# A nanobody against the loop and strand of an archaeal oxidoreductase

An aspartate in a loop, right beside an isoleucine, is the most distinctive residue of this site on an archaeal molybdopterin oxidoreductase. Around it lie more isoleucines, a short strand and the end of a helix. Every structure and binding outcome here is a computed prediction, and none comes from an experiment.

Target: MKNEIICISCPLGCYLTVNHNQNKLKNVIGNRCSLGLNYAKKEILNPERTLTTTVKVSNGNLPLVSVKTSQPIPKNKIFSAMKLLAKIKIDAPVEIGEKIIQNIFDTNANVIATKNIIKMKK

Starting nanobody: QVQLQESGGGLVQAGGSLRLSCAASGYTFSTYTLGWYRQAPGKEREFVAAIFPLDNTKYADSVKGRFTISRDNAKNTVYLQMNSLKPEDTAVYYCAAARYYTLDFKYWGQGTQVTVSS

Computed backbone of the complex, before any changes:
């Protein structure tokens, strides 16, 4: 399989061509340093993304709070994480940095709030 | 502030059963993860069981099949049903609570003694 990606590990922004079979890297073309090779290996063999989304909030000044994963998680777990977070309703007040989910899907990433939500008086 | 109070501890013979209760006061109980930990003399506190906001559960391997965690949101109470008790289960049992889906517990009860005689 062949993928074309742009390395973002350094300012050069190398254009990489990556050949692989499922979970085995065959070669990388276009990298100018080991950072480009490491980037290609991670992106093709074990792609990860930071998830950002919203979670429902009861009794808050806003009905939703923004959240993110504390570190990138495997790309193949993003959809499942969004489905889980869509089911969750949390209660105000919510503080920035508060853990909503610890160690989501055994990724060692937490889902944390990125905004304060204050409790509505009635 | 969440306040937790355990009850139901006591002395029981090996093979017997005991049900612990933990009454909670404070915010909406149903959005909390609730758990039980235990600490035997001279040992570190260890995880026993937890129940999460969507009522999924987690157990330590040493208690699976013997202990059952449950909760009654109307009574703000979490329970630990302990069956087939062994002398190794002797410990102070603590109720714990955390907001949402985490085992990073911030609120703790005073503890209740469970003693299993051989």
């Amino acid at each position: 399989m062949k993928n074309e990606i742009i390395c973002i590990s350094c300012p050069l922004g190398c254009y990489l061509t990556v050949n692989h079979n499922q979970n085995k890297l065959k070669n990388v073309i276009g990298n100018r340093c080991s950072l480009g090779l490491n980037y290609a290996k991670k992106e093709i063999l074990n792609p990860e993304r930071t998830l950002t989304t919203t979670v429902k909030v009861s009794n808050g000044n806003l009905p939703l709070v923004s959240v993110k994963t504390s570190q990138p998680i495997p790309k193949n777990k993003i959809f499942s994480a969004m489905k889980l977070l869509a089911k969750i309703k949390i209660d105000a007040p919510v503080e920035i940095g508060e853990k909503i989910i610890q160690n989501i899907f055994d990724t060692n990433a937490n889902v944390i709030a990125t905004k304060n939500i204050i409790k509505m008086k009635k | 502030q969440v306040q937790l109070q355990e009850s139901g501890g006591g002395l029981v013979q090996a093979g017997g059963s005991l049900r612990l209760s933990c009454a909670a006061s404070g915010y909406t109980f149903s959005t909390y993860t609730l758990g039980w930990y235990r600490q035997a003399p001279g040992k570190e506190r260890e995880f026993v069981a937890a129940i999460f906001p969507l009522d999924n559960t987690k157990y330590a391997d040493s208690v699976k099949g013997r202990f059952t965690i449950s909760r009654d949101n109307a009574k703000n109470t979490v329970y630990l049903q302990m069956n087939s008790l062994k002398p190794e289960d002797t410990a102070v049992y603590y109720c714990a609570a955390a907001r949402y889906y985490t085992l990073d517990f911030k609120y703790w009860g005073q503890g209740t003694q469970v003693t299993v005689s051989s």

Numbering runs sequentially along each chain and follows no antibody scheme. Substitutions are always in the binder, and each design is built on and compared with the incumbent, the best so far.

At the start, the binder's CDR3 runs along the target strand from I100 to Q102 and reaches the target loop around D91. In CDR2, binder L54 rests against target K87 of the helix.

## CDR3 and its periphery

N56D in CDR2 with L103P in CDR3 leaves the predicted stability of the complex about the same. Position 56 makes no lasting contact as either residue. Binder L103 hydrogen-bonds through its backbone to target Q102, whereas proline, which has no amide hydrogen, simply lies against it. Binder T102 also stops packing there, so these contacts seem negotiable.

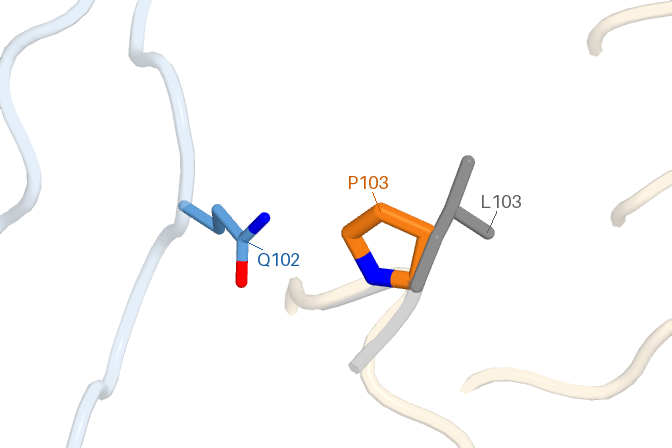
L103P beside target Q102, with the old side chain in gray, the new one in orange and target residues in blue. These views use one predicted model apiece and draw its polar contacts as dashes; a bond that most other predictions lack is treated as absent in the text.

R99F, in CDR3, is predicted to destabilize the complex. The arginine forms a salt bridge with target E98 and hydrogen-bonds to the backbone of target D91 and P93. A phenyl ring offers neither charge nor donors, which probably explains why the variant cannot be placed with confidence.

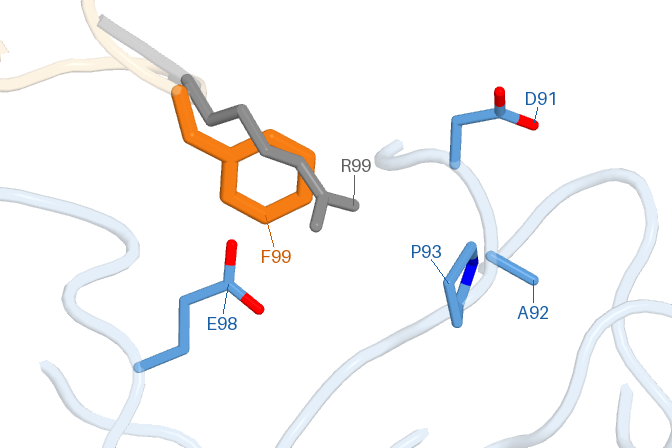
R99F laid onto the earlier design's pose, near target D91, P93 and E98.

Y100I with L103H, both in CDR3, is also predicted to destabilize it. Binder Y100 lies against target I90, E98 and I100 and hydrogen-bonds to the backbone of D91, while L103 has only its backbone bond. No reliable pose emerges. The loss of the broad ring is the likelier cause, though the pair does not separate the two.

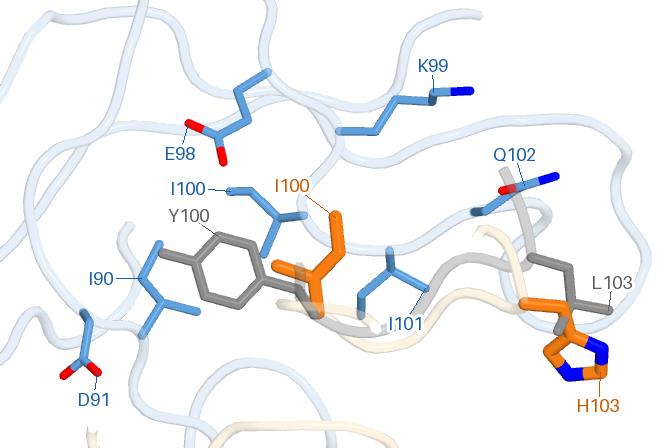
Y100I and L103H with target residues including I90, E98, I100 and Q102.

For Y100L with Y101F, the prediction is again a less stable complex. Binder Y101 touches target I88 and I101 and pairs its backbone with target I100 and Q102. Phenylalanine could in principle do the same, so suspicion falls on the leucine, but the model offers no trustworthy arrangement to check.

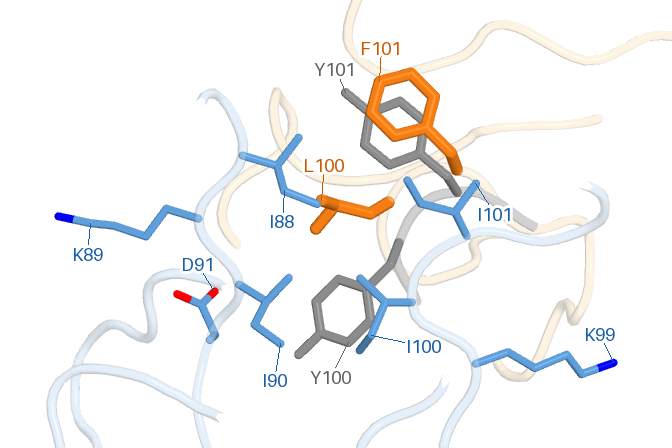
Y100L and Y101F near target I88, I90, I100 and I101.

Y27E, in CDR1, makes no appreciable difference to predicted stability. The tyrosine only grazes target K119. Glutamate might complement that lysine, but its placement is too uncertain to claim a salt bridge.

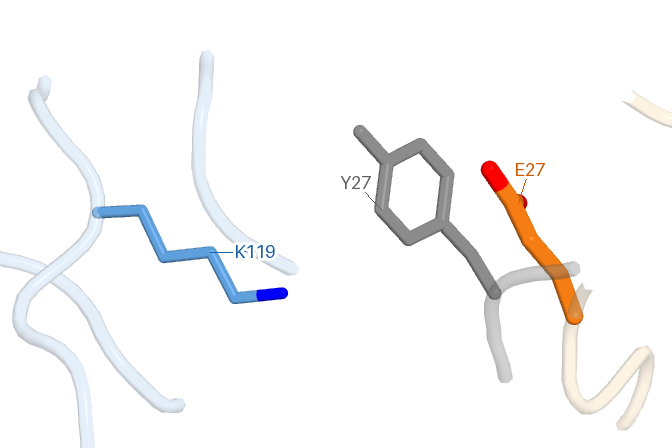
Y27E near target K119.

Together, Y100H and Y101P are predicted to destabilize the complex, and the pose becomes uncertain. Histidine is smaller and more polar than the tyrosine that covers the target's isoleucines. Proline removes the other ring along with an amide hydrogen for strand pairing. Either could be responsible.

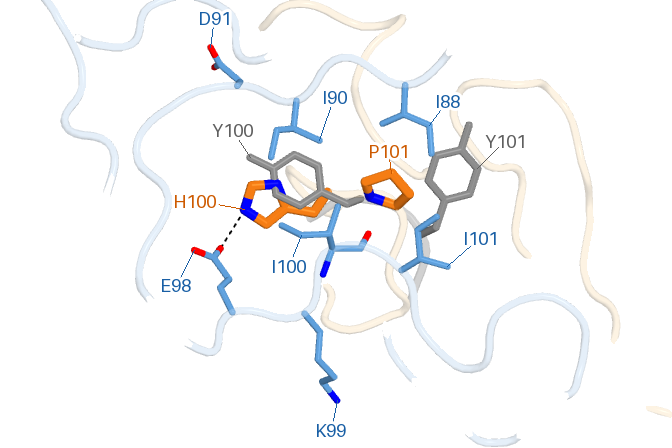
Y100H and Y101P near target I88, I90, I100 and I101.

With N56D and L103D, predicted stability is essentially unchanged. Position 56 again stays clear of the target. Aspartate at 103 gives up the backbone bond to target Q102, and binder D104 loses its salt bridge to target K99, suggesting that this end of CDR3 carries little load. The starting nanobody remains the incumbent.

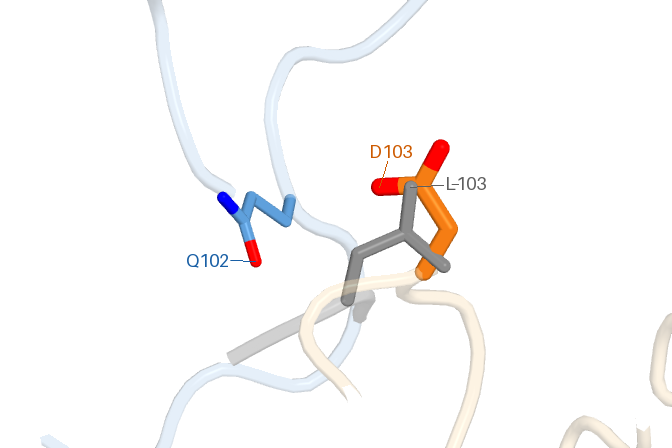
L103D beside target Q102.

## The isoleucine patch

P53M with N56D, both in CDR2, is predicted to stabilize the complex greatly. Binder P53 has no steady partner, but the longer, flexible methionine reaches target I88. Binder T102 meanwhile trades its hydrogen bond to target Q102 for packing against target K99. Since D56 still touches nothing and has appeared in two neutral designs, new hydrophobic contact by methionine is the plausible explanation, although it is never tested alone. Both substitutions enter the incumbent.

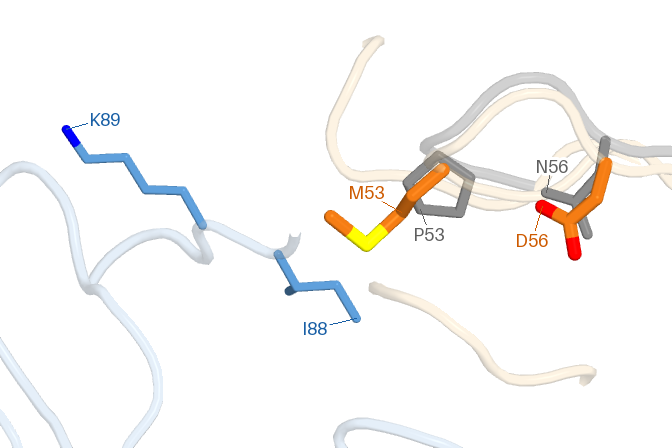
P53M and N56D with target I88 and K89.

R99Y with D104N is predicted to destabilize the complex severely. The pair removes both CDR3 salt bridges, to target E98 and K99, and no dependable pose remains. The earlier result with phenylalanine suggests that replacing the arginine with a ring could be enough.

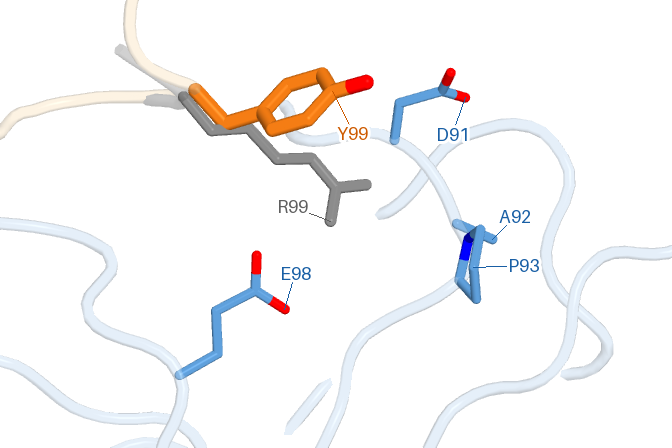
R99Y laid onto the earlier design's pose, near target D91, P93 and E98.

Y101W is predicted to stabilize the complex. In the incumbent, binder Y101 contacts target L84 and I101. The larger indole keeps both, adds target I88 and preserves the backbone pairing, so it appears to fill this hydrophobic surface more completely. Binder T31 also settles against target I90, and binder L54 against target I88. The tryptophan is carried forward.

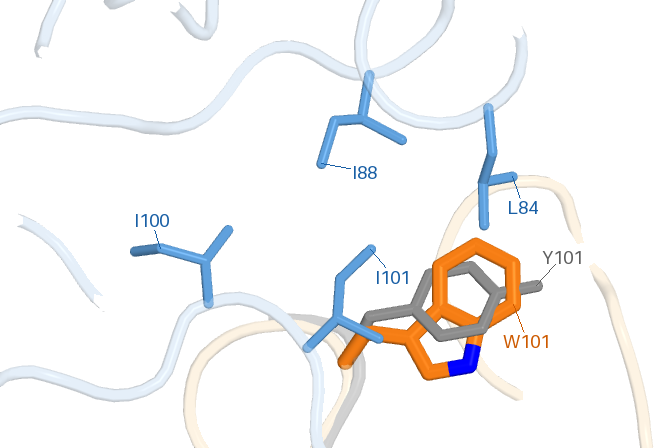
Y101W among target L84, I88, I100 and I101.

Y27N with Y100F yields a further predicted stabilization. Position 27 has no persistent contact before or after. Binder F100 keeps the packing on target I90, E98 and I100 but lacks the tyrosine's hydrogen bond to the D91 backbone, which seems dispensable. Binder T31 now touches and hydrogen-bonds to target D91, M53 shifts from target I88 to I90, and R99 loses some packing against target E98. This rearrangement may account for the gain, but neither substitution can take sole credit. Both join the incumbent.

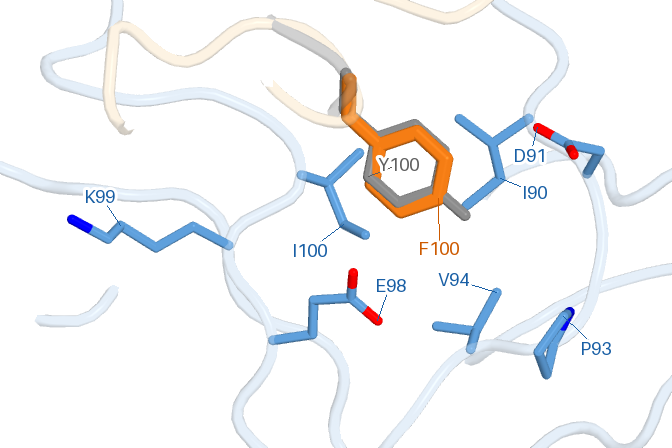
Y100F near target I90, D91, E98 and I100.

## The helix, the loop and the strand

L54H with D104M is predicted to destabilize the complex substantially. Binder L54 in CDR2 sits against target K87 and I88, and D104 pairs with target K99. The variant has no convincing pose. A polar ring may suit the helix end less well than leucine, but methionine also removes a charge, so the cause is unresolved.

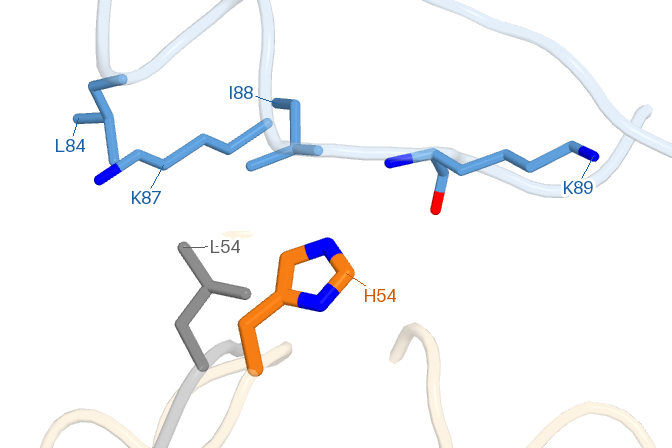
L54H near target L84, K87, I88 and K89.

A large predicted destabilization follows R99P with F100L. Proline cannot reproduce the arginine's bonds to the target loop and constrains the CDR3 backbone, while leucine lacks the flat face that covers target I90 and I100. The model settles on no clear binding mode, and both changes may contribute.

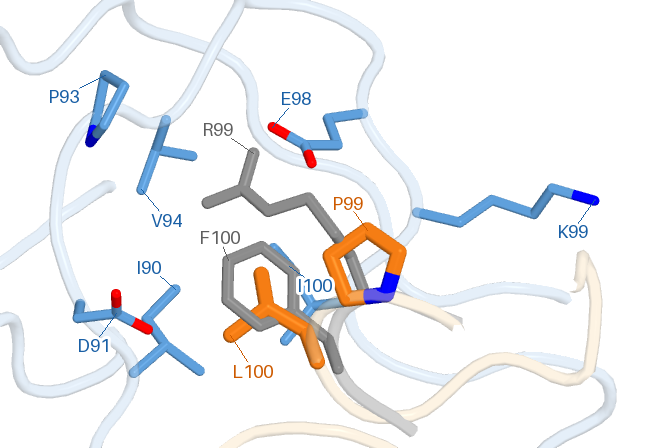
R99P and F100L laid onto the earlier design's pose, near target I90, D91, E98 and I100.

L103F with D104Q is predicted neither to stabilize nor to destabilize the complex appreciably. Phenylalanine keeps the backbone bond to target Q102 and adds packing there. Glutamine rests against target K99 in place of the salt bridge, and binder M53 regains target I88. The charge at 104 thus seems optional, at least in this pairing. The incumbent stays.

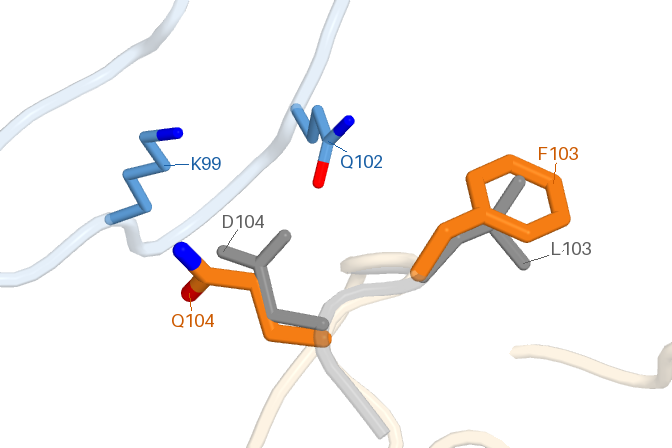
L103F and D104Q with target K99 and Q102.

L54Y with T102D is predicted to leave the complex far less stable. Tyrosine may be too bulky for the leucine's place against target K87 and I88. Aspartate puts a charge where binder T102 nestles against target K99 and Q102. Without a credible pose, these explanations cannot be told apart.

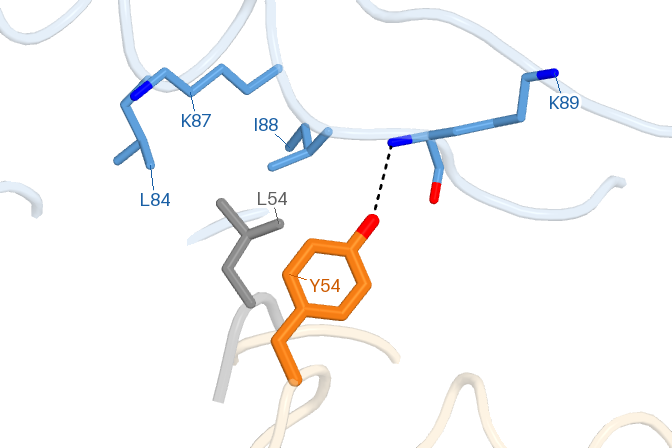
L54Y near target L84, K87, I88 and K89.

R99Q alone is predicted to destabilize the complex sharply. Glutamine keeps the hydrogen bond to the backbone of target D91 but loses the one to P93 and the salt bridge to E98. Binder T31 comes away from target D91, and W101 from target I88. Recovered contacts, binder M53 with target I88 and binder T102 with target Q102, do not compensate. As with the other replacements here, the arginine's charge and reach appear to be what is missing.

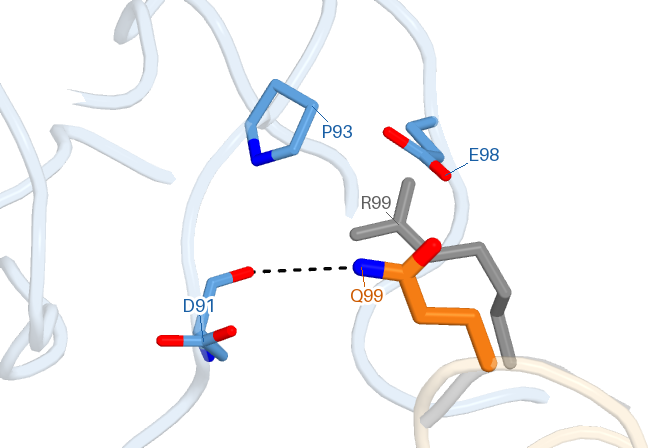
R99Q with target D91, P93 and E98.

T28S, in CDR1, leaves predicted stability much as it is. Threonine touches target D91, whereas serine, one methyl group smaller, does not. Binder R99 loses its bond to the D91 backbone and M53 picks up target I88. Neither lost contact seems decisive, and the incumbent is retained.

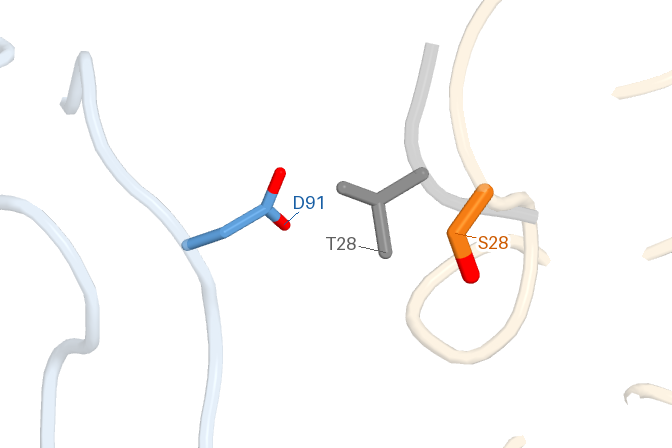
T28S beside target D91.

F100I is predicted to destabilize the complex markedly. The ring's packing against target I90, E98 and I100 gives way to an unreliable pose. Because this is a single substitution, it shows that a hydrophobic side chain is not sufficient in the model. A flat six-membered ring seems to be needed, consistent with the leucine and histidine designs.

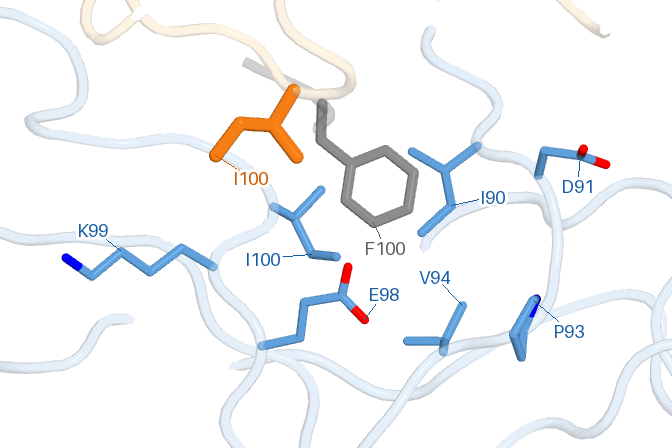
F100I near target I90, D91, E98 and I100.

## The whole interface

The best design carries Y27N, P53M, N56D, Y100F and Y101W. It is predicted to form a far more stable complex than the starting nanobody, with a confidently modelled interface.

Final nanobody: QVQLQESGGGLVQAGGSLRLSCAASGNTFSTYTLGWYRQAPGKEREFVAAIFMLDDTKYADSVKGRFTISRDNAKNTVYLQMNSLKPEDTAVYYCAAARFWTLDFKYWGQGTQVTVSS

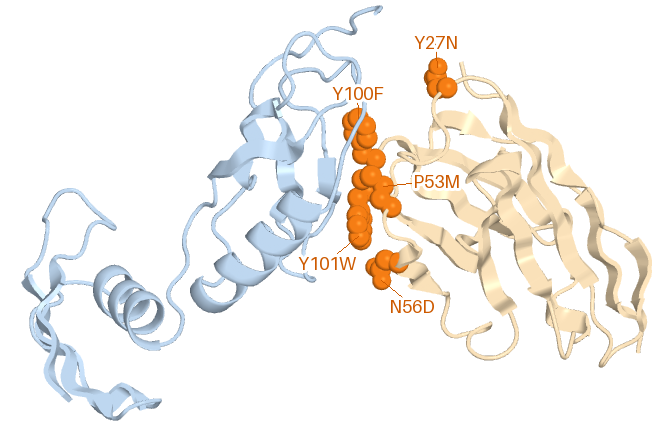
The final complex, with the target in pale blue, the binder in pale orange and side chains that differ from the start as orange spheres.

The predictions favor a binder built around three consecutive CDR3 positions. Position 99 calls for arginine, to engage target E98 and the loop backbone. Position 100 calls for phenylalanine or tyrosine over target I90 and I100. Position 101 does best with tryptophan across target L84, I88 and I101, its backbone paired with the target strand.

Around this core, the favored design has methionine at 53 and leucine at 54 against the hydrophobic loop and helix end, and threonines at 31 and 102, though none of these is tested in isolation. Binder positions 27, 28, 56, 103 and 104 appear more tolerant.

The predictions argue most clearly against replacing binder R99 or putting an aliphatic side chain at 100. Histidine at 100, proline at 101, rings at 54 and aspartate at 102 also deserve caution, although each appears only alongside another substitution.